Antibody Fv design against sporulation initiation phosphotransferase F

A helical lysine, flanked in the starting model by two antibody tyrosines and paired with an aspartate, marked this site on sporulation initiation phosphotransferase F from Anatilimnocola aggregata.

Target sequence: MPVIDTNILLVDDDTDTCDSMSDVFMDLGYTVDTAHDGASAVELSGGHHYLLALLDYNMPGMDGLELCRRLKIMRPNIVVALITGFTSITTTGEAAEAGIRCSFLKPVDFSLLMPLVEKIVGNFVSRRSSEGANTC

Starting Fv: VH: EVKLEESGGGLVQPGGSMKLSCAASGFRLRYVGMDWVRQSPEKGLEWVAEIKNKIFNYATNYAESVKGRFTISRDDSRSVVYLQMNNLKPEDTGIYYCTGNYNQYWGQGTTLTVSS VL: DIVLTQSPASLAVSLGQRATISCRASESLVSNGMVNLNWFQQKAGQPPKFLIYAGDLLDSGVPARFSGSGSGTDFSLIIHPVEEDDTAVYFCQQDKNTPRTFGGGTKLEIK

Computed backbone of the complex, before any changes:
Amino acid sequence: MPVIDTNILLVDDDTDTCDSMSDVFMDLGYTVDTAHDGASAVELSGGHHYLLALLDYNMPGMDGLELCRRLKIMRPNIVVALITGFTSITTTGEAAEAGIRCSFLKPVDFSLLMPLVEKIVGNFVSRRSSEGANTC
Amino acid sequence: EVKLEESGGGLVQPGGSMKLSCAASGFRLRYVGMDWVRQSPEKGLEWVAEIKNKIFNYATNYAESVKGRFTISRDDSRSVVYLQMNNLKPEDTGIYYCTGNYNQYWGQGTTLTVSS
Amino acid sequence: DIVLTQSPASLAVSLGQRATISCRASESLVSNGMVNLNWFQQKAGQPPKFLIYAGDLLDSGVPARFSGSGSGTDFSLIIHPVEEDDTAVYFCQQDKNTPRTFGGGTKLEIK
């Protein structure tokens, strides 16, 4: 069985947001790839097997819903969540139809986000860490 | 392979104390929230206590029926979780499971019997 | 506390057929669009085994003949086709609120 990459894909045109969230996830032992637009995210997904994608909705060119649709075609089992400042998108049903599992409002409350990350990705990260022994 | 192994169960009189241990291997305990769940014929599966990971500052929560009597703790460097149980009552009788990662990992359980 | 009511309490299903187990919650298990409902299998003399999280996502290594569905307060575990090895008690569990709570279980027997 091929090794499944336990990467998180984080897509947001705000570089500071990507950097700060990526740092938190990496400190916790997750692998994270970042992209700042939809086209770059699609390109990354062609070469990687992501378990979880965290997408901003409002991005130039390709919004988070269109990106979700494309990611789902490439990886039907990928779990996709929005991280958005737009409350209307979380309430219209449009996100669910695109395949968005859940949505989080900016600024992101990690106490709400991390259970999703831990449930989706943590099992694979934990297993991979055990092959390297129980060290920090 | 994730493995959780409980120990410390046995027979104890009402009002007594017991400490359960859960040895964890196959994952880094530090990144994982841990729980105790007990099972009895009368109550089925009953969540008892949790201790969260570093993200949540190792916060603890307890079922109301055990609050003030039970203390969950962890030693991440030794990969062990503990449940200190004081002032035990007959209704605490059951199989105690160590669980982790939102009850995704389960140990084999250790039996506690509280009876005179 | 969120009460989970499972039905039926027991069920017998012919080999190769469909088993459907229901779980009803006393309040919605949806938070930020996330479904906080899990399913477990427990065989005699063994601890519970994690099967499904977030309503319909299968744990690694769980056969595709297991599936979950539902949202809000009404959820189902579906096993199709049923195999001999599926004889067990099945529990639903919510992790929306503390205390986390479990259903009373459904015993599945293969005819």

All structures and binding outcomes here were predicted by computer, not measured. Numbering runs sequentially along each chain. Antibody residues are labelled heavy or light, and the rest belong to the target. Each round edited the baseline, meaning the best design so far.

Round 1. Heavy Tyr31His, light Gly33Val and light Asp95Glu went in together. The tyrosine had rested on target Leu28, the glycine had grazed Arg101 and Cys102, and the aspartate had formed the salt bridge with Lys119. Put simply, the edits were predicted to make the Fv stick far less tightly. No reliable pose emerged, so the damage could not be traced to any one of them.

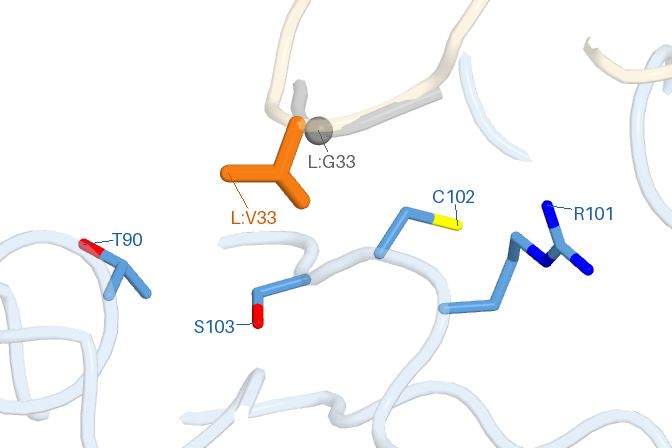
Light Gly33Val, laid onto the earlier pose near target Arg101 and Cys102, with the old residue gray, the new orange and the target blue. Dashes in these pictures mark polar contacts in a single prediction; the description keeps to bonds found in a majority of the models.

Round 2. Heavy Tyr31Ala alone removed the ring lying against target Leu28. Under this edit, predicted binding was better, and it became the baseline. The alanine only brushed the target, and heavy Tyr102 lost its hydrogen bond to Glu118. However, heavy Asn101 settled against Gly122, while heavy Gln104 and light Asn36 gained hydrogen bonds to Lys119. Removing bulk probably let the neighboring loops seat better.

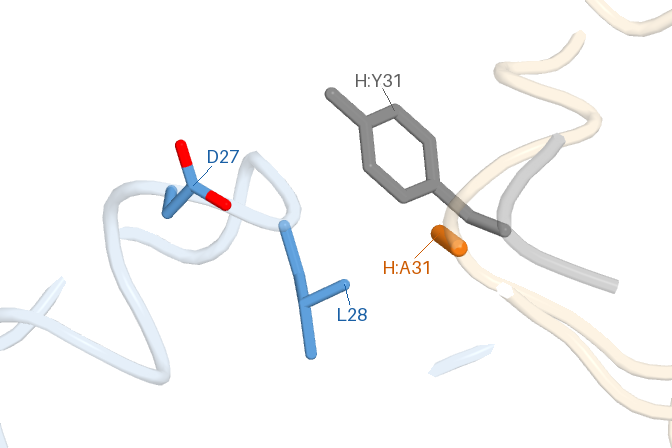
Heavy Tyr31Ala beside target Asp27 and Leu28.

Round 3. Heavy Gln104Leu replaced the amide bonded to the backbone of target Lys119. It left the Fv a much weaker predicted binder. Leucine lay against Lys119 but could not supply that hydrogen bond, and heavy Asn101 lost its packing with Gly122. New contacts elsewhere apparently did not compensate.

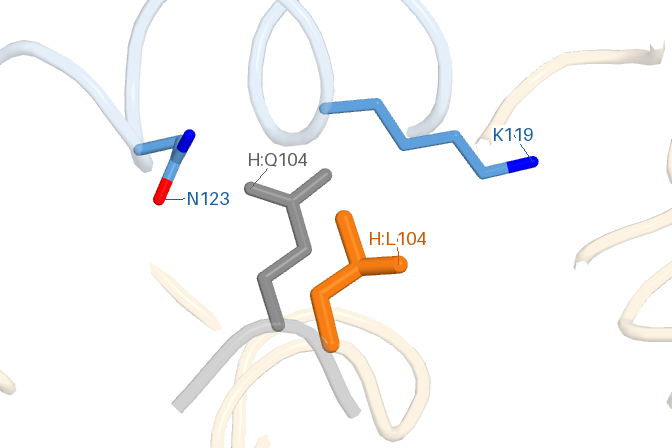
Heavy Gln104Leu with target Lys119 and Asn123.

Round 4. Heavy Leu29Met, at a position with no lasting target contact, accompanied light Asn32Trp and light Asn36Glu. Light Asn32 had paired backbone to backbone with Ser103, and light Asn36 had hydrogen-bonded to Lys119. Calculations indicated that the set strongly disfavored complex formation. Tryptophan met Leu112 and glutamate formed a salt bridge with Lys119, but the Ser103 pairing and the heavy Gln104 hydrogen bond disappeared. Those bonds to the target backbone may have been worth more than their replacements.

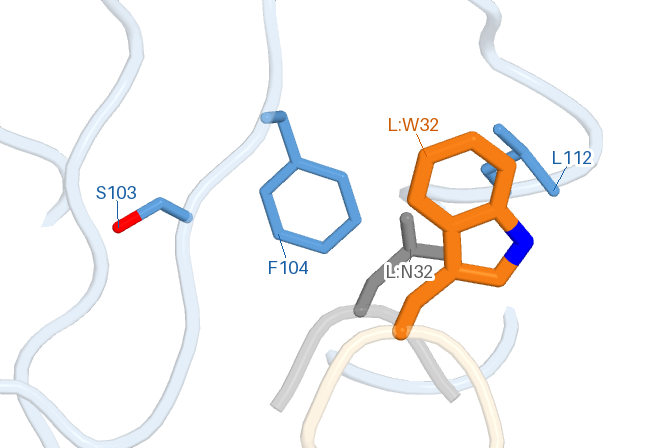
Light Asn32Trp near target Ser103, Phe104 and Leu112.

Round 5. Light Met34Val shortened a side chain that touched target Cys102, Leu116 and Lys119. In short, it made the modelled Fv hold on less tightly. Valine kept only Cys102, suggesting that it was too short to fill the hydrophobic space toward Leu116.

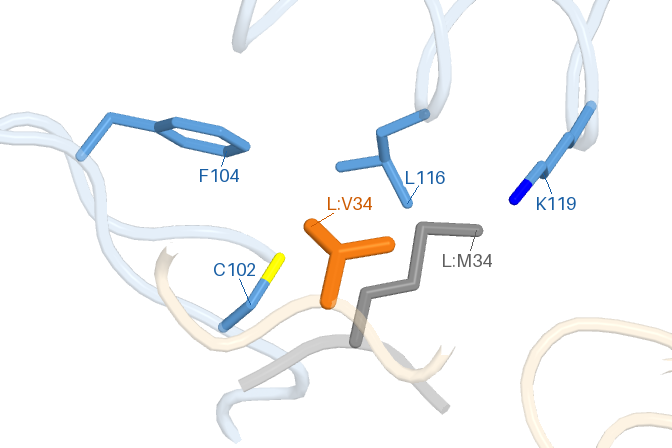
Light Met34Val among target Cys102, Phe104, Leu116 and Lys119.

Round 6. Heavy Asn101Leu changed a residue that hydrogen-bonded to the backbone of target Glu118 and sat against Gly122. With leucine there, computed binding was far worse. The complex could not be placed with confidence, so contacts offered no explanation, though crowding against the helix was plausible.

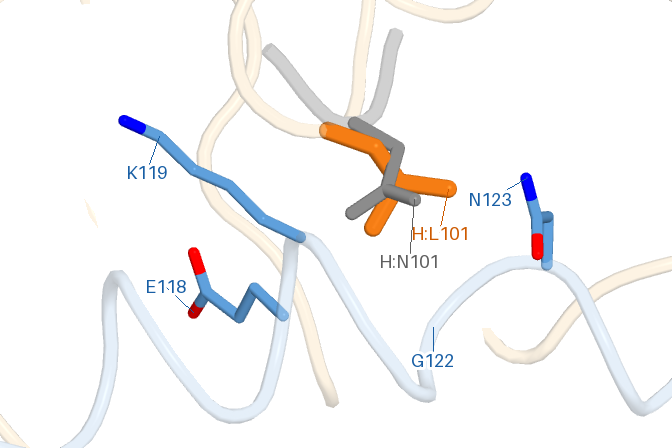
Heavy Asn101Leu beside target Glu118, Lys119, Gly122 and Asn123.

Round 7. The edits were heavy Leu29Pro, heavy Ile55Arg and light Asp95Phe. The leucine had no steady partner, the isoleucine touched target Met114, and the aspartate paired with Lys119. Together they left a far weaker binder in the prediction, with no dependable pose. A lost salt bridge, a charge on a hydrophobic patch or a proline-distorted loop could each have contributed.

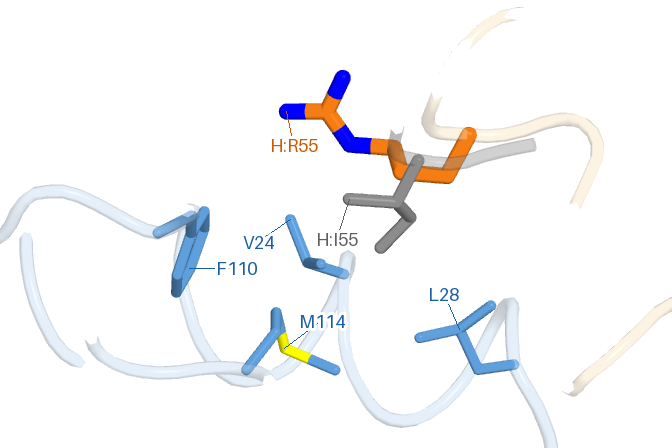
Heavy Ile55Arg, laid onto the earlier pose near target Val24, Leu28, Phe110 and Met114.

Round 8. Light Met34Leu again replaced the methionine touching target Cys102, Leu116 and Lys119. Calculations indicated that it favored complex formation, and it was carried forward. Leucine gave up Lys119, as valine had, but retained both Cys102 and Leu116. Reaching Leu116 therefore seemed important, and leucine may have done so with less flexibility than methionine.

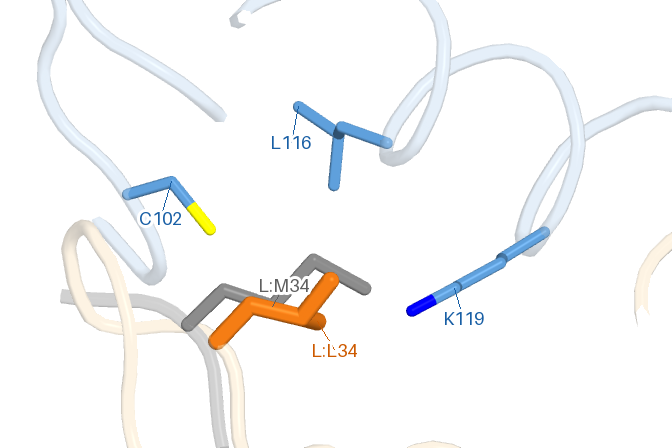
Light Met34Leu with target Cys102, Leu116 and Lys119.

Round 9. Heavy Gln104Leu returned on the new baseline, where the glutamine bonded to the backbone of target Lys119 and leaned on Asn123. Put simply, the Fv was expected to stick less tightly. Leucine only skimmed Asn123, and hydrogen bonds from light Asp59 and light Asp95 also went. Losses on two backgrounds argued that this position needed its polar group.

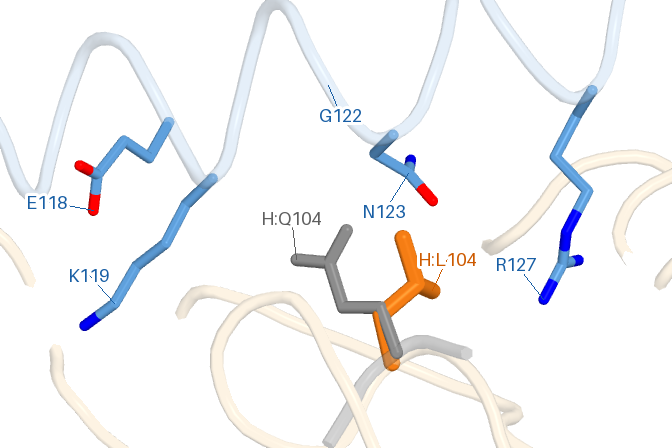
Heavy Gln104Leu near target Lys119, Gly122, Asn123 and Arg127.

Round 10. Heavy Gly33Thr, heavy Ile55Leu and heavy Asn101Ala came together. The glycine had no stable contact, the isoleucine lay on target Met114, and the asparagine engaged Gly122 and the Glu118 backbone. Under these edits, modelled binding was better, and all three entered the baseline. Threonine hydrogen-bonded to Glu118 as heavy Asn53 let go of it, and leucine spread across Val24, Leu28 and Met114. Heavy Arg28, heavy Arg30 and heavy Ala31 gained contacts along target residues 28 to 30. Heavy Ala101 scarcely met the helix, hinting that bulk had been the problem in round 6. No single edit could take the credit.

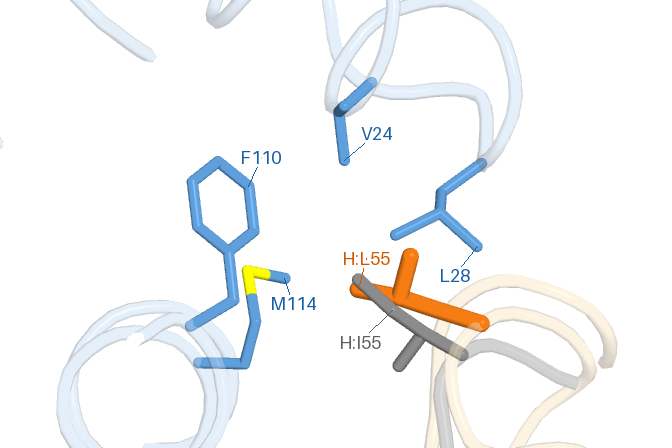
Heavy Ile55Leu facing target Val24, Leu28, Phe110 and Met114.

Round 11. Heavy Leu29Phe and light Ser31Gln altered residues without steady contacts, while light Asp59Ala altered one hydrogen-bonded to target Asn123. The combination left a weaker predicted binder. Phenylalanine found no partner, glutamine grazed Leu112, and alanine hardly reached Asn123. Losing that bond was a plausible cause, although heavy Ala31 also lost its backbone bond to Tyr30.

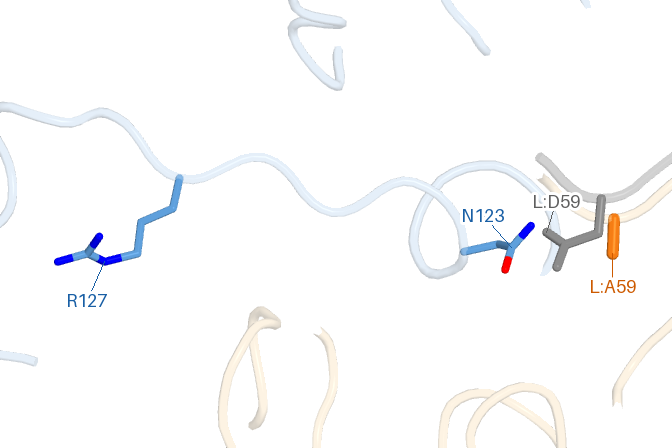
Light Asp59Ala beside target Asn123 and Arg127.

Round 12. Heavy Arg28Leu removed an arginine that bonded to the backbone of target Gly29 and touched Val125, but sat near the like-charged Arg128. By calculation, the edit disfavored complex formation. Leucine kept only packing against Gly29, and heavy Arg30 lost its bond to the Asp27 backbone. The arginine's contacts apparently outweighed any repulsion.

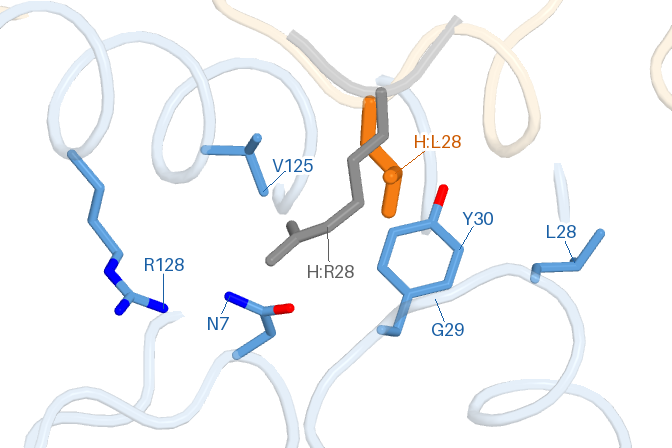
Heavy Arg28Leu with target Gly29, Val125 and Arg128.

Round 13. Heavy Asn53Asp, heavy Leu55Val and heavy Phe56Tyr changed one loop. The asparagine had brushed target Leu28, the leucine had covered Val24, Leu28 and Met114, and the phenylalanine had rested on Phe110, Ser111 and Met114. In brief, the Fv was predicted to stick far less tightly. Without a trustworthy pose, the cause stayed uncertain. Added polarity and a shorter side chain may have suited this hydrophobic patch poorly, or aspartate may have repelled Glu118.

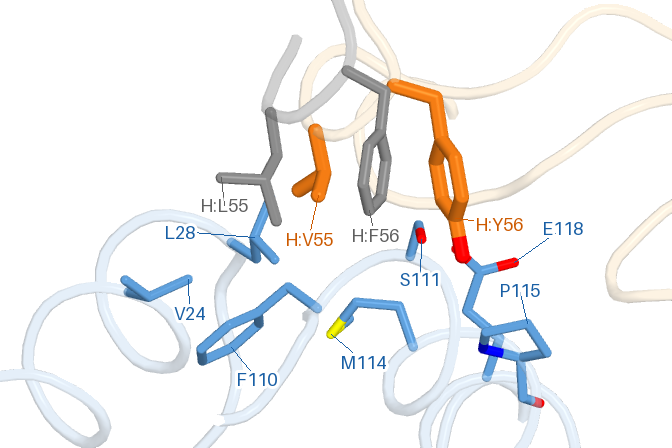
Heavy Phe56Tyr and heavy Leu55Val near target Val24, Leu28, Phe110 and Met114.

Round 14. Heavy Leu55Tyr enlarged the residue covering target Val24, Leu28 and Met114. Under this edit, predicted binding was essentially unaffected, and the baseline kept leucine. Tyrosine held those contacts and added Phe110, but heavy Phe56 lost Phe110, so the packing seemed merely redistributed.

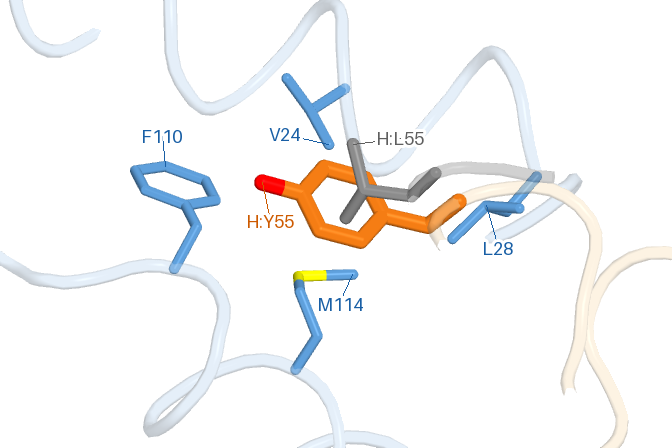
Heavy Leu55Tyr facing target Val24, Leu28, Phe110 and Met114.

The best design came from round 10 and carried heavy Tyr31Ala, Gly33Thr, Ile55Leu and Asn101Ala, with light Met34Leu. It was predicted to bind far better than the starting Fv, with a confidently modelled interface.

Final Fv: VH: EVKLEESGGGLVQPGGSMKLSCAASGFRLRAVTMDWVRQSPEKGLEWVAEIKNKLFNYATNYAESVKGRFTISRDDSRSVVYLQMNNLKPEDTGIYYCTGAYNQYWGQGTTLTVSS VL: DIVLTQSPASLAVSLGQRATISCRASESLVSNGLVNLNWFQQKAGQPPKFLIYAGDLLDSGVPARFSGSGSGTDFSLIIHPVEEDDTAVYFCQQDKNTPRTFGGGTKLEIK

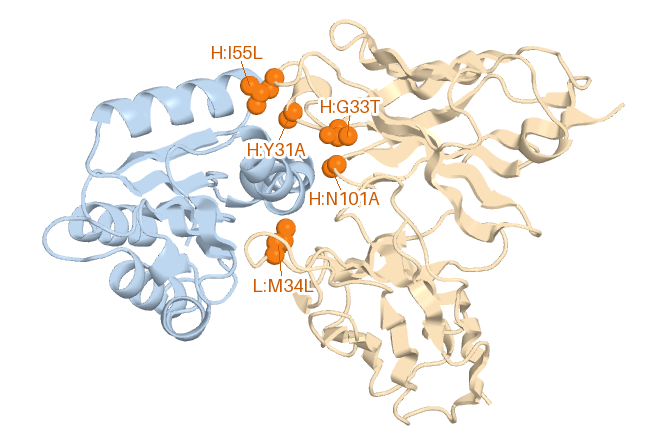
The final complex, with the target pale blue, the Fv pale orange and the changed side chains as orange spheres.

The predictions favored polar partners along the target's Glu118 to Asn123 stretch: light Asp95, light Asn36 and heavy Gln104 around Lys119, heavy Thr33 at Glu118, and light Asp59 at Asn123. Of these, only heavy Gln104 was tested alone. On either side they favored hydrophobic residues, with light Leu34 reaching Leu116, and leucine or tyrosine at heavy 55 joining heavy Phe56 over Met114. Small side chains suited heavy 31 and, less certainly, heavy 101, while heavy Arg28 and light Asn32 held the target backbone. The predictions argued against trading those hydrogen bonds for hydrophobic bulk, shortening the packing leucines to valine, or placing leucine at heavy 101 or 104.